Side-chain replacements in a minibinder against Nautilia FliJ

The site on the flagellar protein FliJ from Nautilia sp. posed a problem of mixed chemistry. Its helices presented leucine, isoleucine and methionine side chains among glutamates, glutamines and serines, so a binder had to cover nonpolar surface while accommodating the polar groups around it. The starting point was a 67-residue minibinder that met this surface with two helices. All structures and binding outcomes described here were computed, and none was measured.

Target sequence: MVVKTKFDSIVKLKKLEVDKVQRELIKQNAKIEKLNQELQNLIDELNSIEYPKNGNFSIITQIKMLQNLLLNQIKEKKNEIEIAKNQKKLLQGQLKDKELEYEKMKYLQNEEIKKYLNKLKKEEVKNMDEIALMLFKGEQ

Starting binder sequence: FFLPPFIRPIIRILRRLIRRSSAEQVKKILKSLIESLPGDPDGEEEKEELKELLKEVDKSDDDDDDE

Predicted structure:
């Protein structure tokens, strides 16, 4: 658009703010996906542990200690995922706010463009009417 | 060559845990498993793998690792 308005800089700023939050959301989604994969890997490891048929109590006790260590890691990973999901919800709210701000400024920009174009159109009609009057008066 | 006894998934998990800095609990489990596994030929190979992991845990705990 060749027409410039007083809102051009603020619309550009608000678009940059929207883009920034969108990039943070993309990063947060990737983080959650990585955490879910890590959680699944921990669950798969826990499920891979087998007990010996003829194991003594010392071996069984150590296997249970390993299982408890993995269960603690699973619990910690689930907490990390919950925190990451809550941060995602905050970012989604921020995105909605920034998009609304952008749309408001974009609307104002577009209204100013409309006003300017309507002024040009009215001036064109007025100029053509004045030229026509000058031509008629010249006939006398 | 690759027939996993009950202990081989445990060895894989312990090797991963060394990388995540759970060294003290891993050392305790390694030492107990080494002492508890039978000494037959299959148990001896598994014991050697556990001993190698224990050396890796001791090496990562030391800042001087050039020997």
């Amino acid at each position: 658009m060749v027409v410039k308005t007083k809102f051009d800089s603020i619309v550009k700023l608000k678009k940059l703010e929207v883009d920034k939050v969108q990039r943070e959301l993309i990063k947060q989604n990737a983080k959650i996906e990585k955490l879910n994969q890590e959680l699944q890997n921990l669950i798969d490891e826990l499920n891979s542990i087998e007990y010996p048929k003829n194991g003594n109590f010392s071996i069984i006790t150590q296997i249970k200690m390993l299982q408890n260590l993995l269960l603690n890691q699973i619990k910690e990973k689930k907490n990390e995922i919950e925190i990451a999901k809550n941060q995602k919800k905050l970012l989604q709210g921020q995105l909605k706010d920034k998009e609304l701000e952008y749309e408001k400024m974009k609307y104002l920009q577009n209204e100013e463009i409309k006003k300017y174009l309507n002024k040009l159109k009215k001036e064109e009609v007025k100029n053509m009417d004045e030229i026509a009057l000058m031509l008629f008066k010249g006939e006398q | 060559f690759f027939l996993p006894p009950f202990i081989r998934p445990i060895i894989r998990i312990l090797r991963r845990l060394i990388r995540r800095s759970s060294a003290e609990q891993v050392k305790k489990i390694l030492k107990s498993l080494i002492e508890s596994l039978p000494g037959d030929p299959d148990g001896e190979e598994e014991k050697e793998e556990l001993k190698e992991l224990l050396k890796e845990v001791d090496k990562s705990d030391d800042d001087d690792d050039d020997e």

In the starting model, the binder's first helix laid Phe6, Pro9, Ile10, Ile13 and Arg16 along the target, and its second contributed Gln25, Ile29, Ser32, Leu33 and Ser36. Each variant was built on, and compared with, the best design up to that point, called the working design. All replacements were in the binder.

The first variant, with arginine in place of Pro9 and glutamate in place of Arg16, was predicted to bind far worse. Pro9 had rested on target Ser48, while Arg16 had formed a salt bridge with target Glu45 and a hydrogen bond to Gln73. No reliable bound arrangement emerged. Setting one carboxylate beside another could have been repulsive, although the two replacements were not separated.

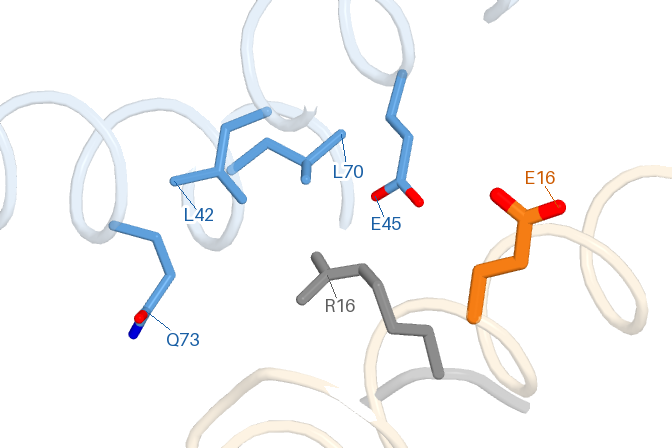
Glutamate in place of Arg16 near target Leu42, Glu45, Leu70 and Gln73, with the old side chain gray, the new one orange and target residues blue. Dashes in these pictures mark polar contacts in a single prediction; some don't hold up in repeat predictions, and the text doesn't count them.

Serine in place of Phe1, with glycine in place of Ser32, gave a predicted gain and became the working design. Position 1, in a loop, made no lasting target contact with either side chain. Ser32 had hydrogen-bonded to target Gln62, whereas glycine only grazed Gln62 and Ser58, and binder Phe6 now reached target Glu50. Removing a side chain may have let the second helix settle more comfortably, but the credit belonged to the pair.

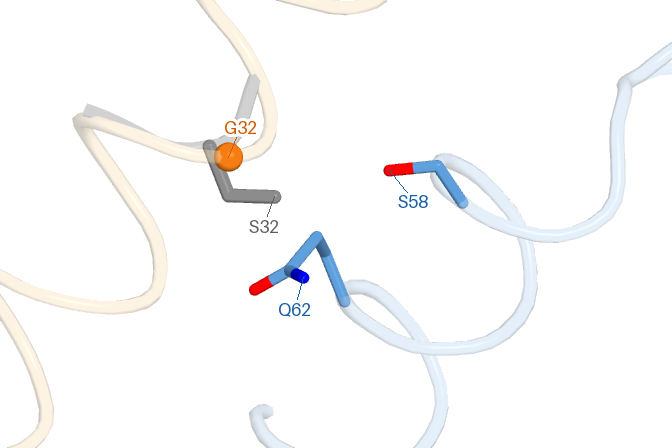
Glycine in place of Ser32, with target Ser58 and Gln62.

Alanine in place of the new Gly32 came out behind in the prediction. Its methyl group pressed against target Gln62, and binder Phe6 lost Glu50. Although alanine usually stabilizes a helix better than glycine, this result suggested that there was little room opposite Gln62.

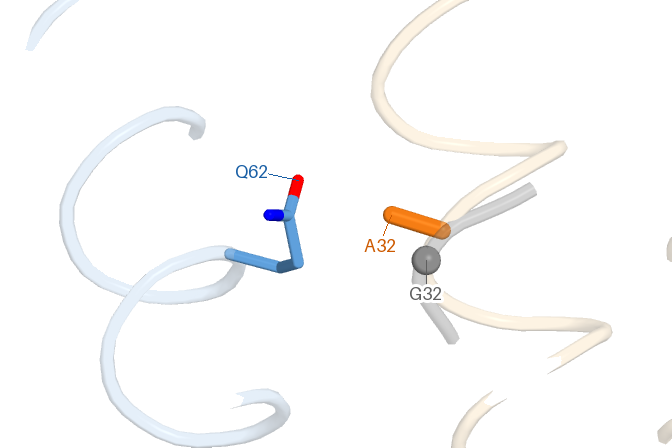
Alanine in place of Gly32, with target Gln62.

Tryptophan in place of Ile13, combined with histidine in place of both Arg16 and Ile29, brought a large predicted loss. Ile13 had nestled among target Glu45, Ile49, Leu66 and Leu70, and Ile29 had covered target Met65 and Leu66. The model could not place the variant with confidence. Crowding by the rings or loss of the Arg16 salt bridge might have contributed.

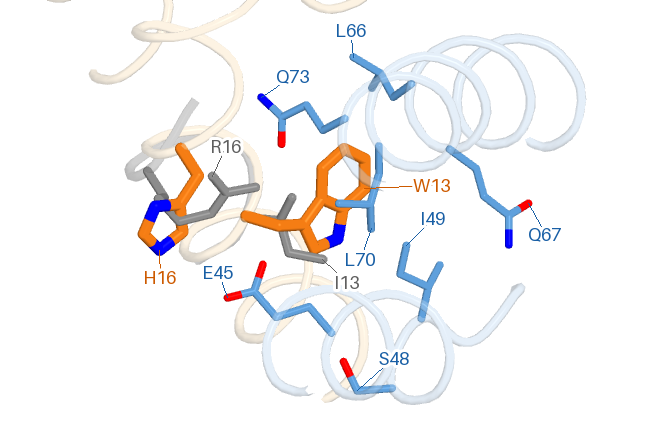
Tryptophan in place of Ile13 and histidine in place of Arg16, with target residues including Glu45, Ile49, Leu66, Leu70 and Gln73.

Glutamate in place of Lys28 left predicted binding about the same, and the working design was retained. Lysine had lain against target Met65, while glutamate merely brushed Gln62. Binder Phe6 again lost Glu50, so neither that contact nor the charge at position 28 seemed decisive.

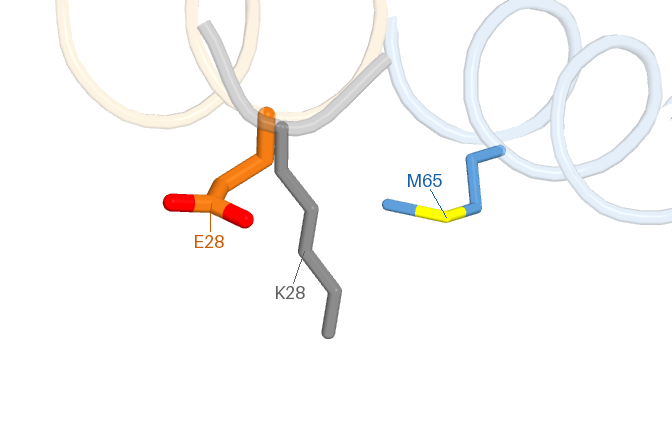
Glutamate in place of Lys28, with target Met65.

Valine in place of Ile10, together with arginine in place of Lys28, came out level in the prediction and was not adopted. The shorter valine kept target Leu66 but no longer reached Ile63, and arginine traded Met65 for a glancing contact with Gln62. A slightly smaller aliphatic residue appeared tolerable at position 10.

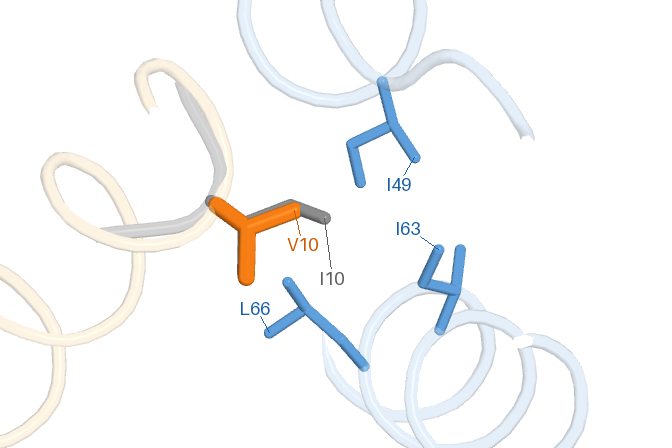
Valine in place of Ile10, with target Ile49, Ile63 and Leu66.

With arginine in place of Ile13, the binder was predicted to bind far worse. The packing against target Ile49, Leu66 and Leu70 gave way to an uncertain placement of the whole binder. This lone replacement implicated position 13 directly: a long, charged side chain probably suited the nonpolar patch poorly, even with target Glu45 nearby.

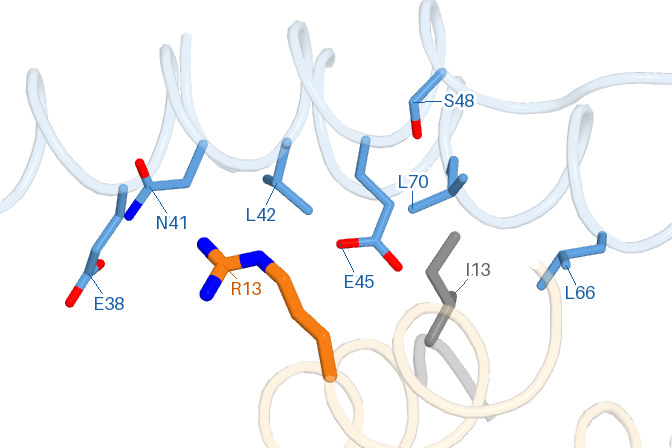
Arginine in place of Ile13, with target residues including Leu42, Glu45, Leu66 and Leu70.

Tyrosine in place of Lys28 made no appreciable difference to predicted binding and was set aside. Its ring lay on target Met65, as lysine had. Acidic, basic and aromatic residues had now all fared similarly here, as would be expected at the edge of an interface.

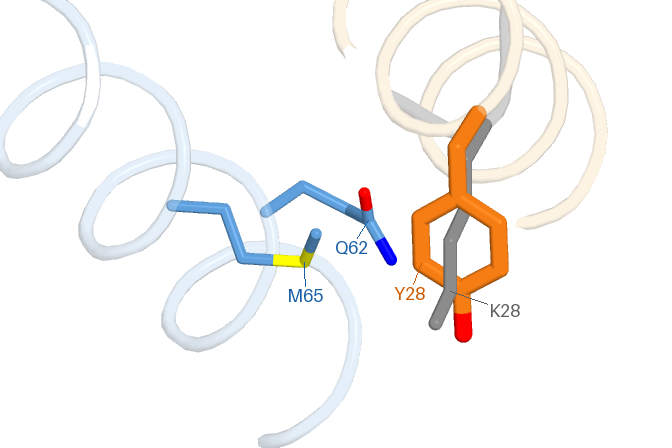
Tyrosine in place of Lys28, with target Gln62 and Met65.

Threonine in place of Val26 and phenylalanine in place of Ile29 fell far behind in the prediction. Val26 had scarcely reached target Leu69, whereas Ile29 had sat directly on Met65 and Leu66, and the variant yielded no dependable complex. A ring at position 29, as in the earlier histidine variant, may have fitted badly, though neither was tested alone.

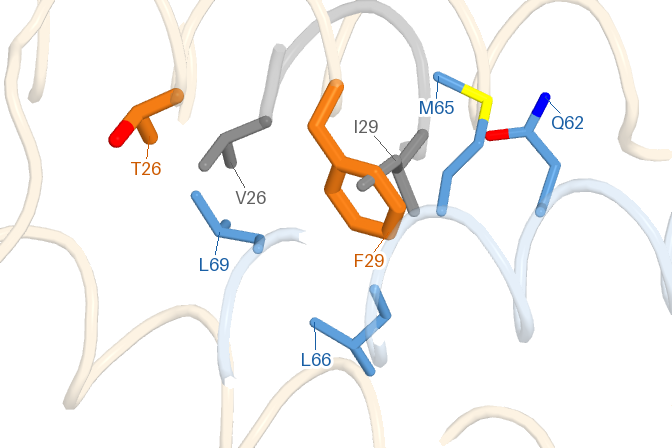
Phenylalanine in place of Ile29 and threonine in place of Val26, with target Gln62, Met65, Leu66 and Leu69.

Leucine in place of Ser22 produced a predicted loss. This loop position went from skimming target Gln73 to packing against it, while binder Arg16 lost its hydrogen bond to the same glutamine. Nonpolar bulk apparently made a poor substitute for a polar partner to that amide.

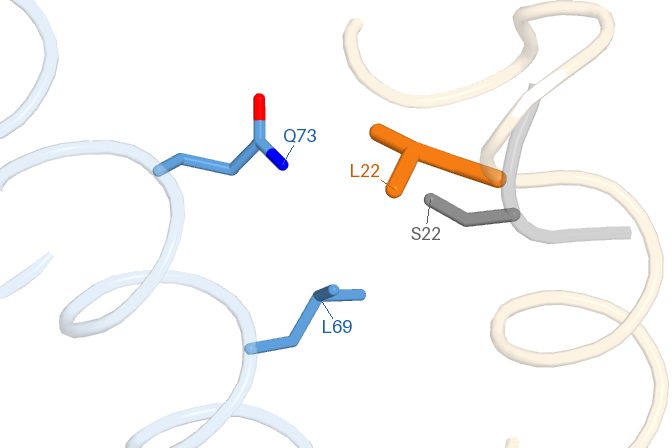
Leucine in place of Ser22, with target Leu69 and Gln73.

A variant with tyrosine in place of both Phe6 and Ser36 was predicted to bind worse. Tyr6 kept target Glu50, Pro52 and Ile59 but lost Ile63. Tyr36 stayed on target Ile59 and reached Asn56, giving up the serine's hydrogen bond to Ser58. Either the added hydroxyl at position 6 or the bulk at position 36 could have disturbed the fit.

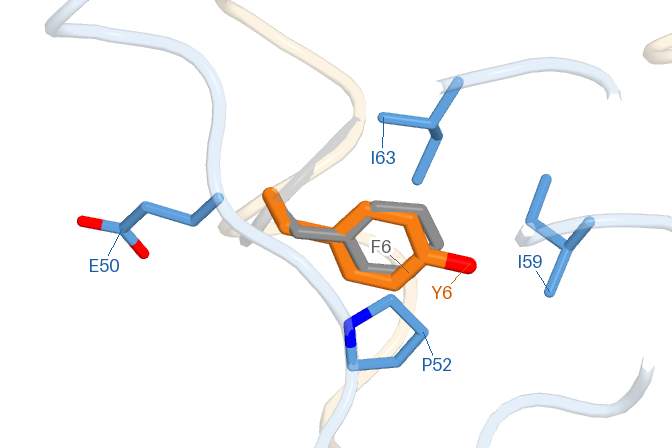
Tyrosine in place of Phe6, with target Glu50, Pro52, Ile59 and Ile63.

Proline in place of Ile13, with methionine in place of Gln25, led to a large predicted loss. Gln25 had leaned on target Leu69, but the new contacts could not be read because the binding geometry was uncertain. Proline, which lacks a backbone amide hydrogen, may have distorted the first helix as well as removing the isoleucine's packing.

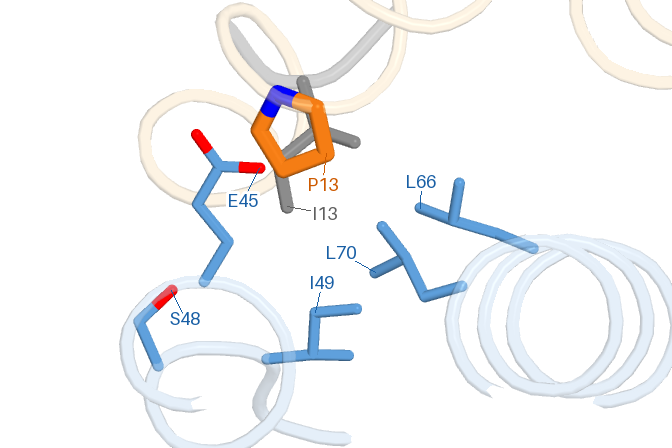
Proline in place of Ile13, with target Glu45, Ser48, Ile49, Leu66 and Leu70.

Asparagine in place of Leu33 came out far behind in the prediction. Leucine had packed against target Gln62, and without it no convincing bound structure was found. Although that neighbor was polar, the result suggested that position 33 needed a sizable nonpolar side chain.

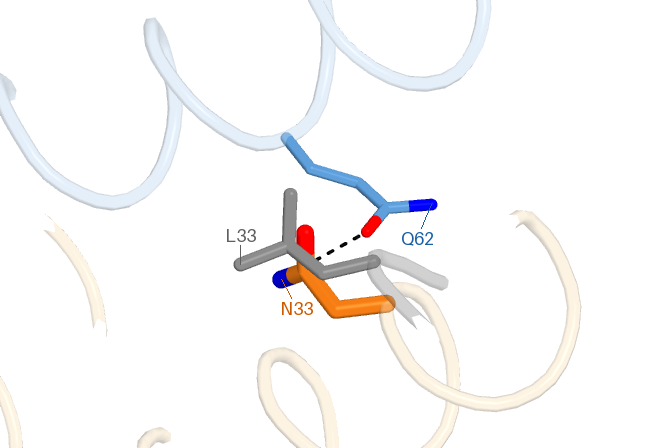
Asparagine in place of Leu33, with target Gln62.

Threonine in place of Pro9 was predicted to bind worse. It made only marginal contact with target Ser48, while binder Ile10 lost target Ile63 and binder Arg16 lost its hydrogen bond to Gln73. The rigid proline, near the start of the first helix, may have helped align the residues that followed.

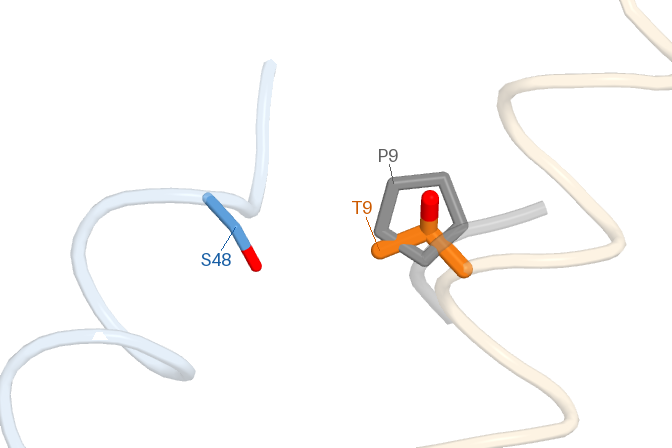
Threonine in place of Pro9, with target Ser48.

Phenylalanine in place of Leu33 yielded a predicted gain and was carried forward. The ring kept target Gln62 and extended to Ile63, plausibly filling nonpolar space that leucine had left open. Binder Arg20 formed a salt bridge with target Glu45 and took over the Gln73 hydrogen bond from Arg16, while Ile29 succeeded Gln25 against target Leu69.

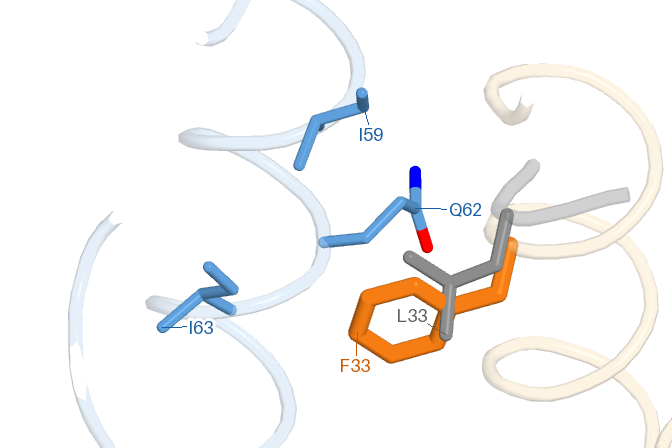
Phenylalanine in place of Leu33, with target Ile59, Gln62 and Ile63.

Lysine in place of Arg16, serine in place of Val26 and alanine in place of Ser36 together came out ahead in the prediction, giving a new working design. Lys16 lost the salt bridge and only grazed target Glu45, and position 26 had no persistent contact before or after. Ala36 still packed on target Ser58 and Ile59, without the hydrogen bond. Binder Phe33 spread onto target Ile59 and Leu66, and Arg20 onto Leu42, although Lys28 left Met65 and Ile29 left Leu69. Better seating of Phe33 and Arg20 may have outweighed the losses, but no single replacement could be credited.

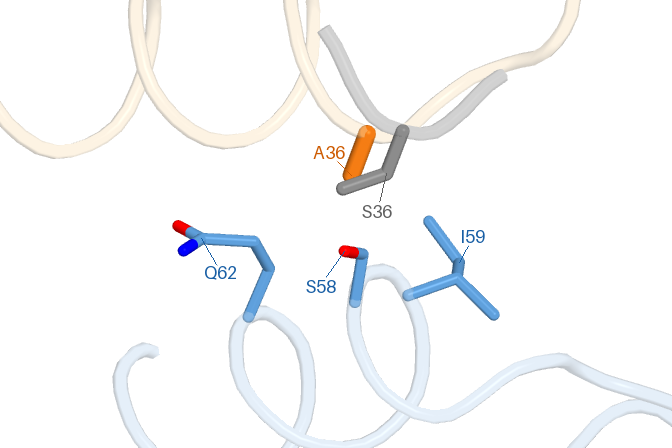
Alanine in place of Ser36, with target Ser58, Ile59 and Gln62.

Alanine in place of Leu17 resulted in a predicted loss. Packing on target Leu69 was exchanged for a backbone hydrogen bond to Gln73. Farther away, binder Phe6 lost target Ile59 and Ile63, and Pro9 lost Ser48, suggesting that the leucine had helped brace the whole first helix.

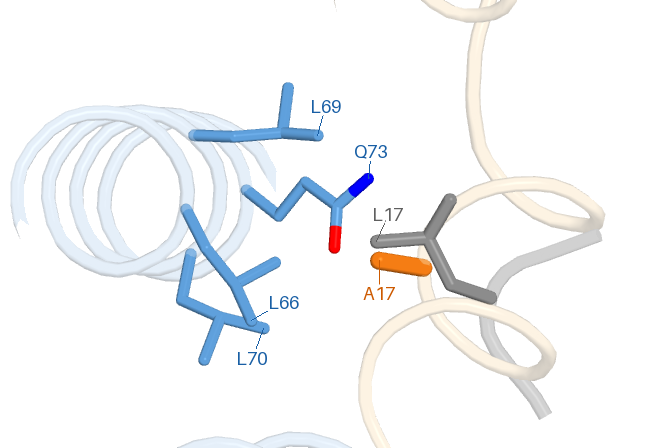
Alanine in place of Leu17, with target Leu66, Leu69, Leu70 and Gln73.

Isoleucine in place of Phe6, leucine in place of Ile10 and alanine in place of Leu30 were jointly predicted to bind worse. Ile6 held target Glu50 and Pro52 but not Ile59 or Ile63. Leu10 gained target Ile49 as Ile13 lost it, and position 30 remained off the interface. Binder Leu3, Leu14 and Lys16 acquired contacts, while Pro9 and Arg20 lost packing. The missing ring was a possible cause, though the mixed contact changes did not settle the matter.

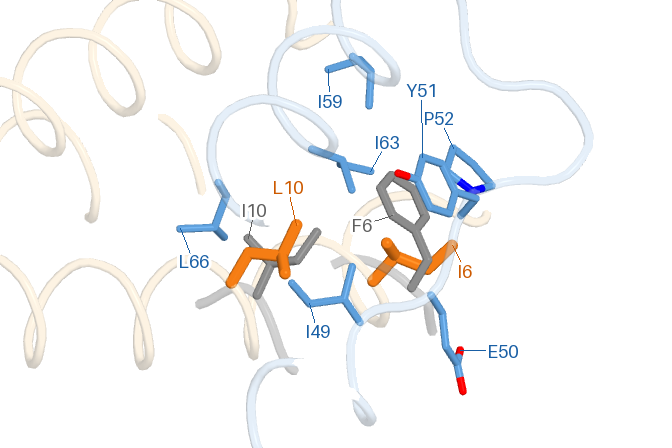
Isoleucine in place of Phe6 and leucine in place of Ile10, with target residues including Ile49, Pro52, Ile59, Ile63 and Leu66.

The best design overall therefore carried Ser1, Lys16, Ser26, Gly32, Phe33 and Ala36. It was predicted to bind far better than the starting design, with a confidently modelled interface.

Final binder sequence: SFLPPFIRPIIRILRKLIRRSSAEQSKKILKGFIEALPGDPDGEEEKEELKELLKEVDKSDDDDDDE

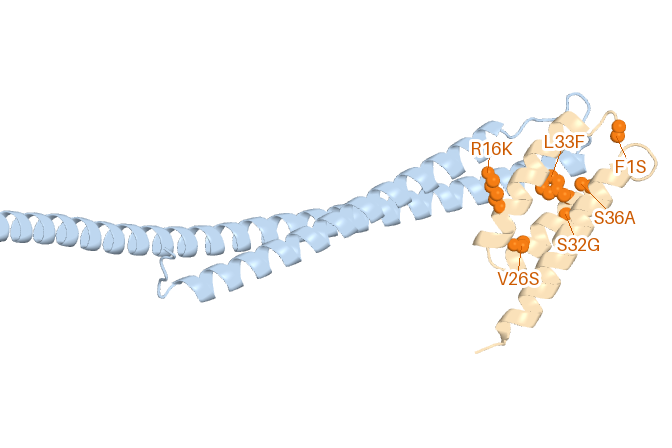
The final complex, with the target pale blue, the binder pale orange and side chains that differ from the start as orange spheres.

The predictions favored nonpolar coverage of the target's helices: isoleucine at binder position 13 against target Ile49, Leu66 and Leu70, phenylalanine at 33 across Ile59, Gln62, Ile63 and Leu66, leucine at 17 on Leu69, and proline at 9 on Ser48. Combined variants less directly supported phenylalanine at 6, an aliphatic residue at 10 and isoleucine at 29. Little bulk was preferred near target Ser58 and Gln62, with glycine at 32 and, less certainly, alanine at 36. Target Glu45 and Gln73 were served by binder Arg20, with a hydrogen bond from Ser21 to Gln73, although neither position was varied. Position 28 was permissive. The predictions disfavored arginine at 13, asparagine at 33 and leucine at 22, and, in combination with other replacements, tryptophan or proline at 13, rings at 29 and glutamate at 16.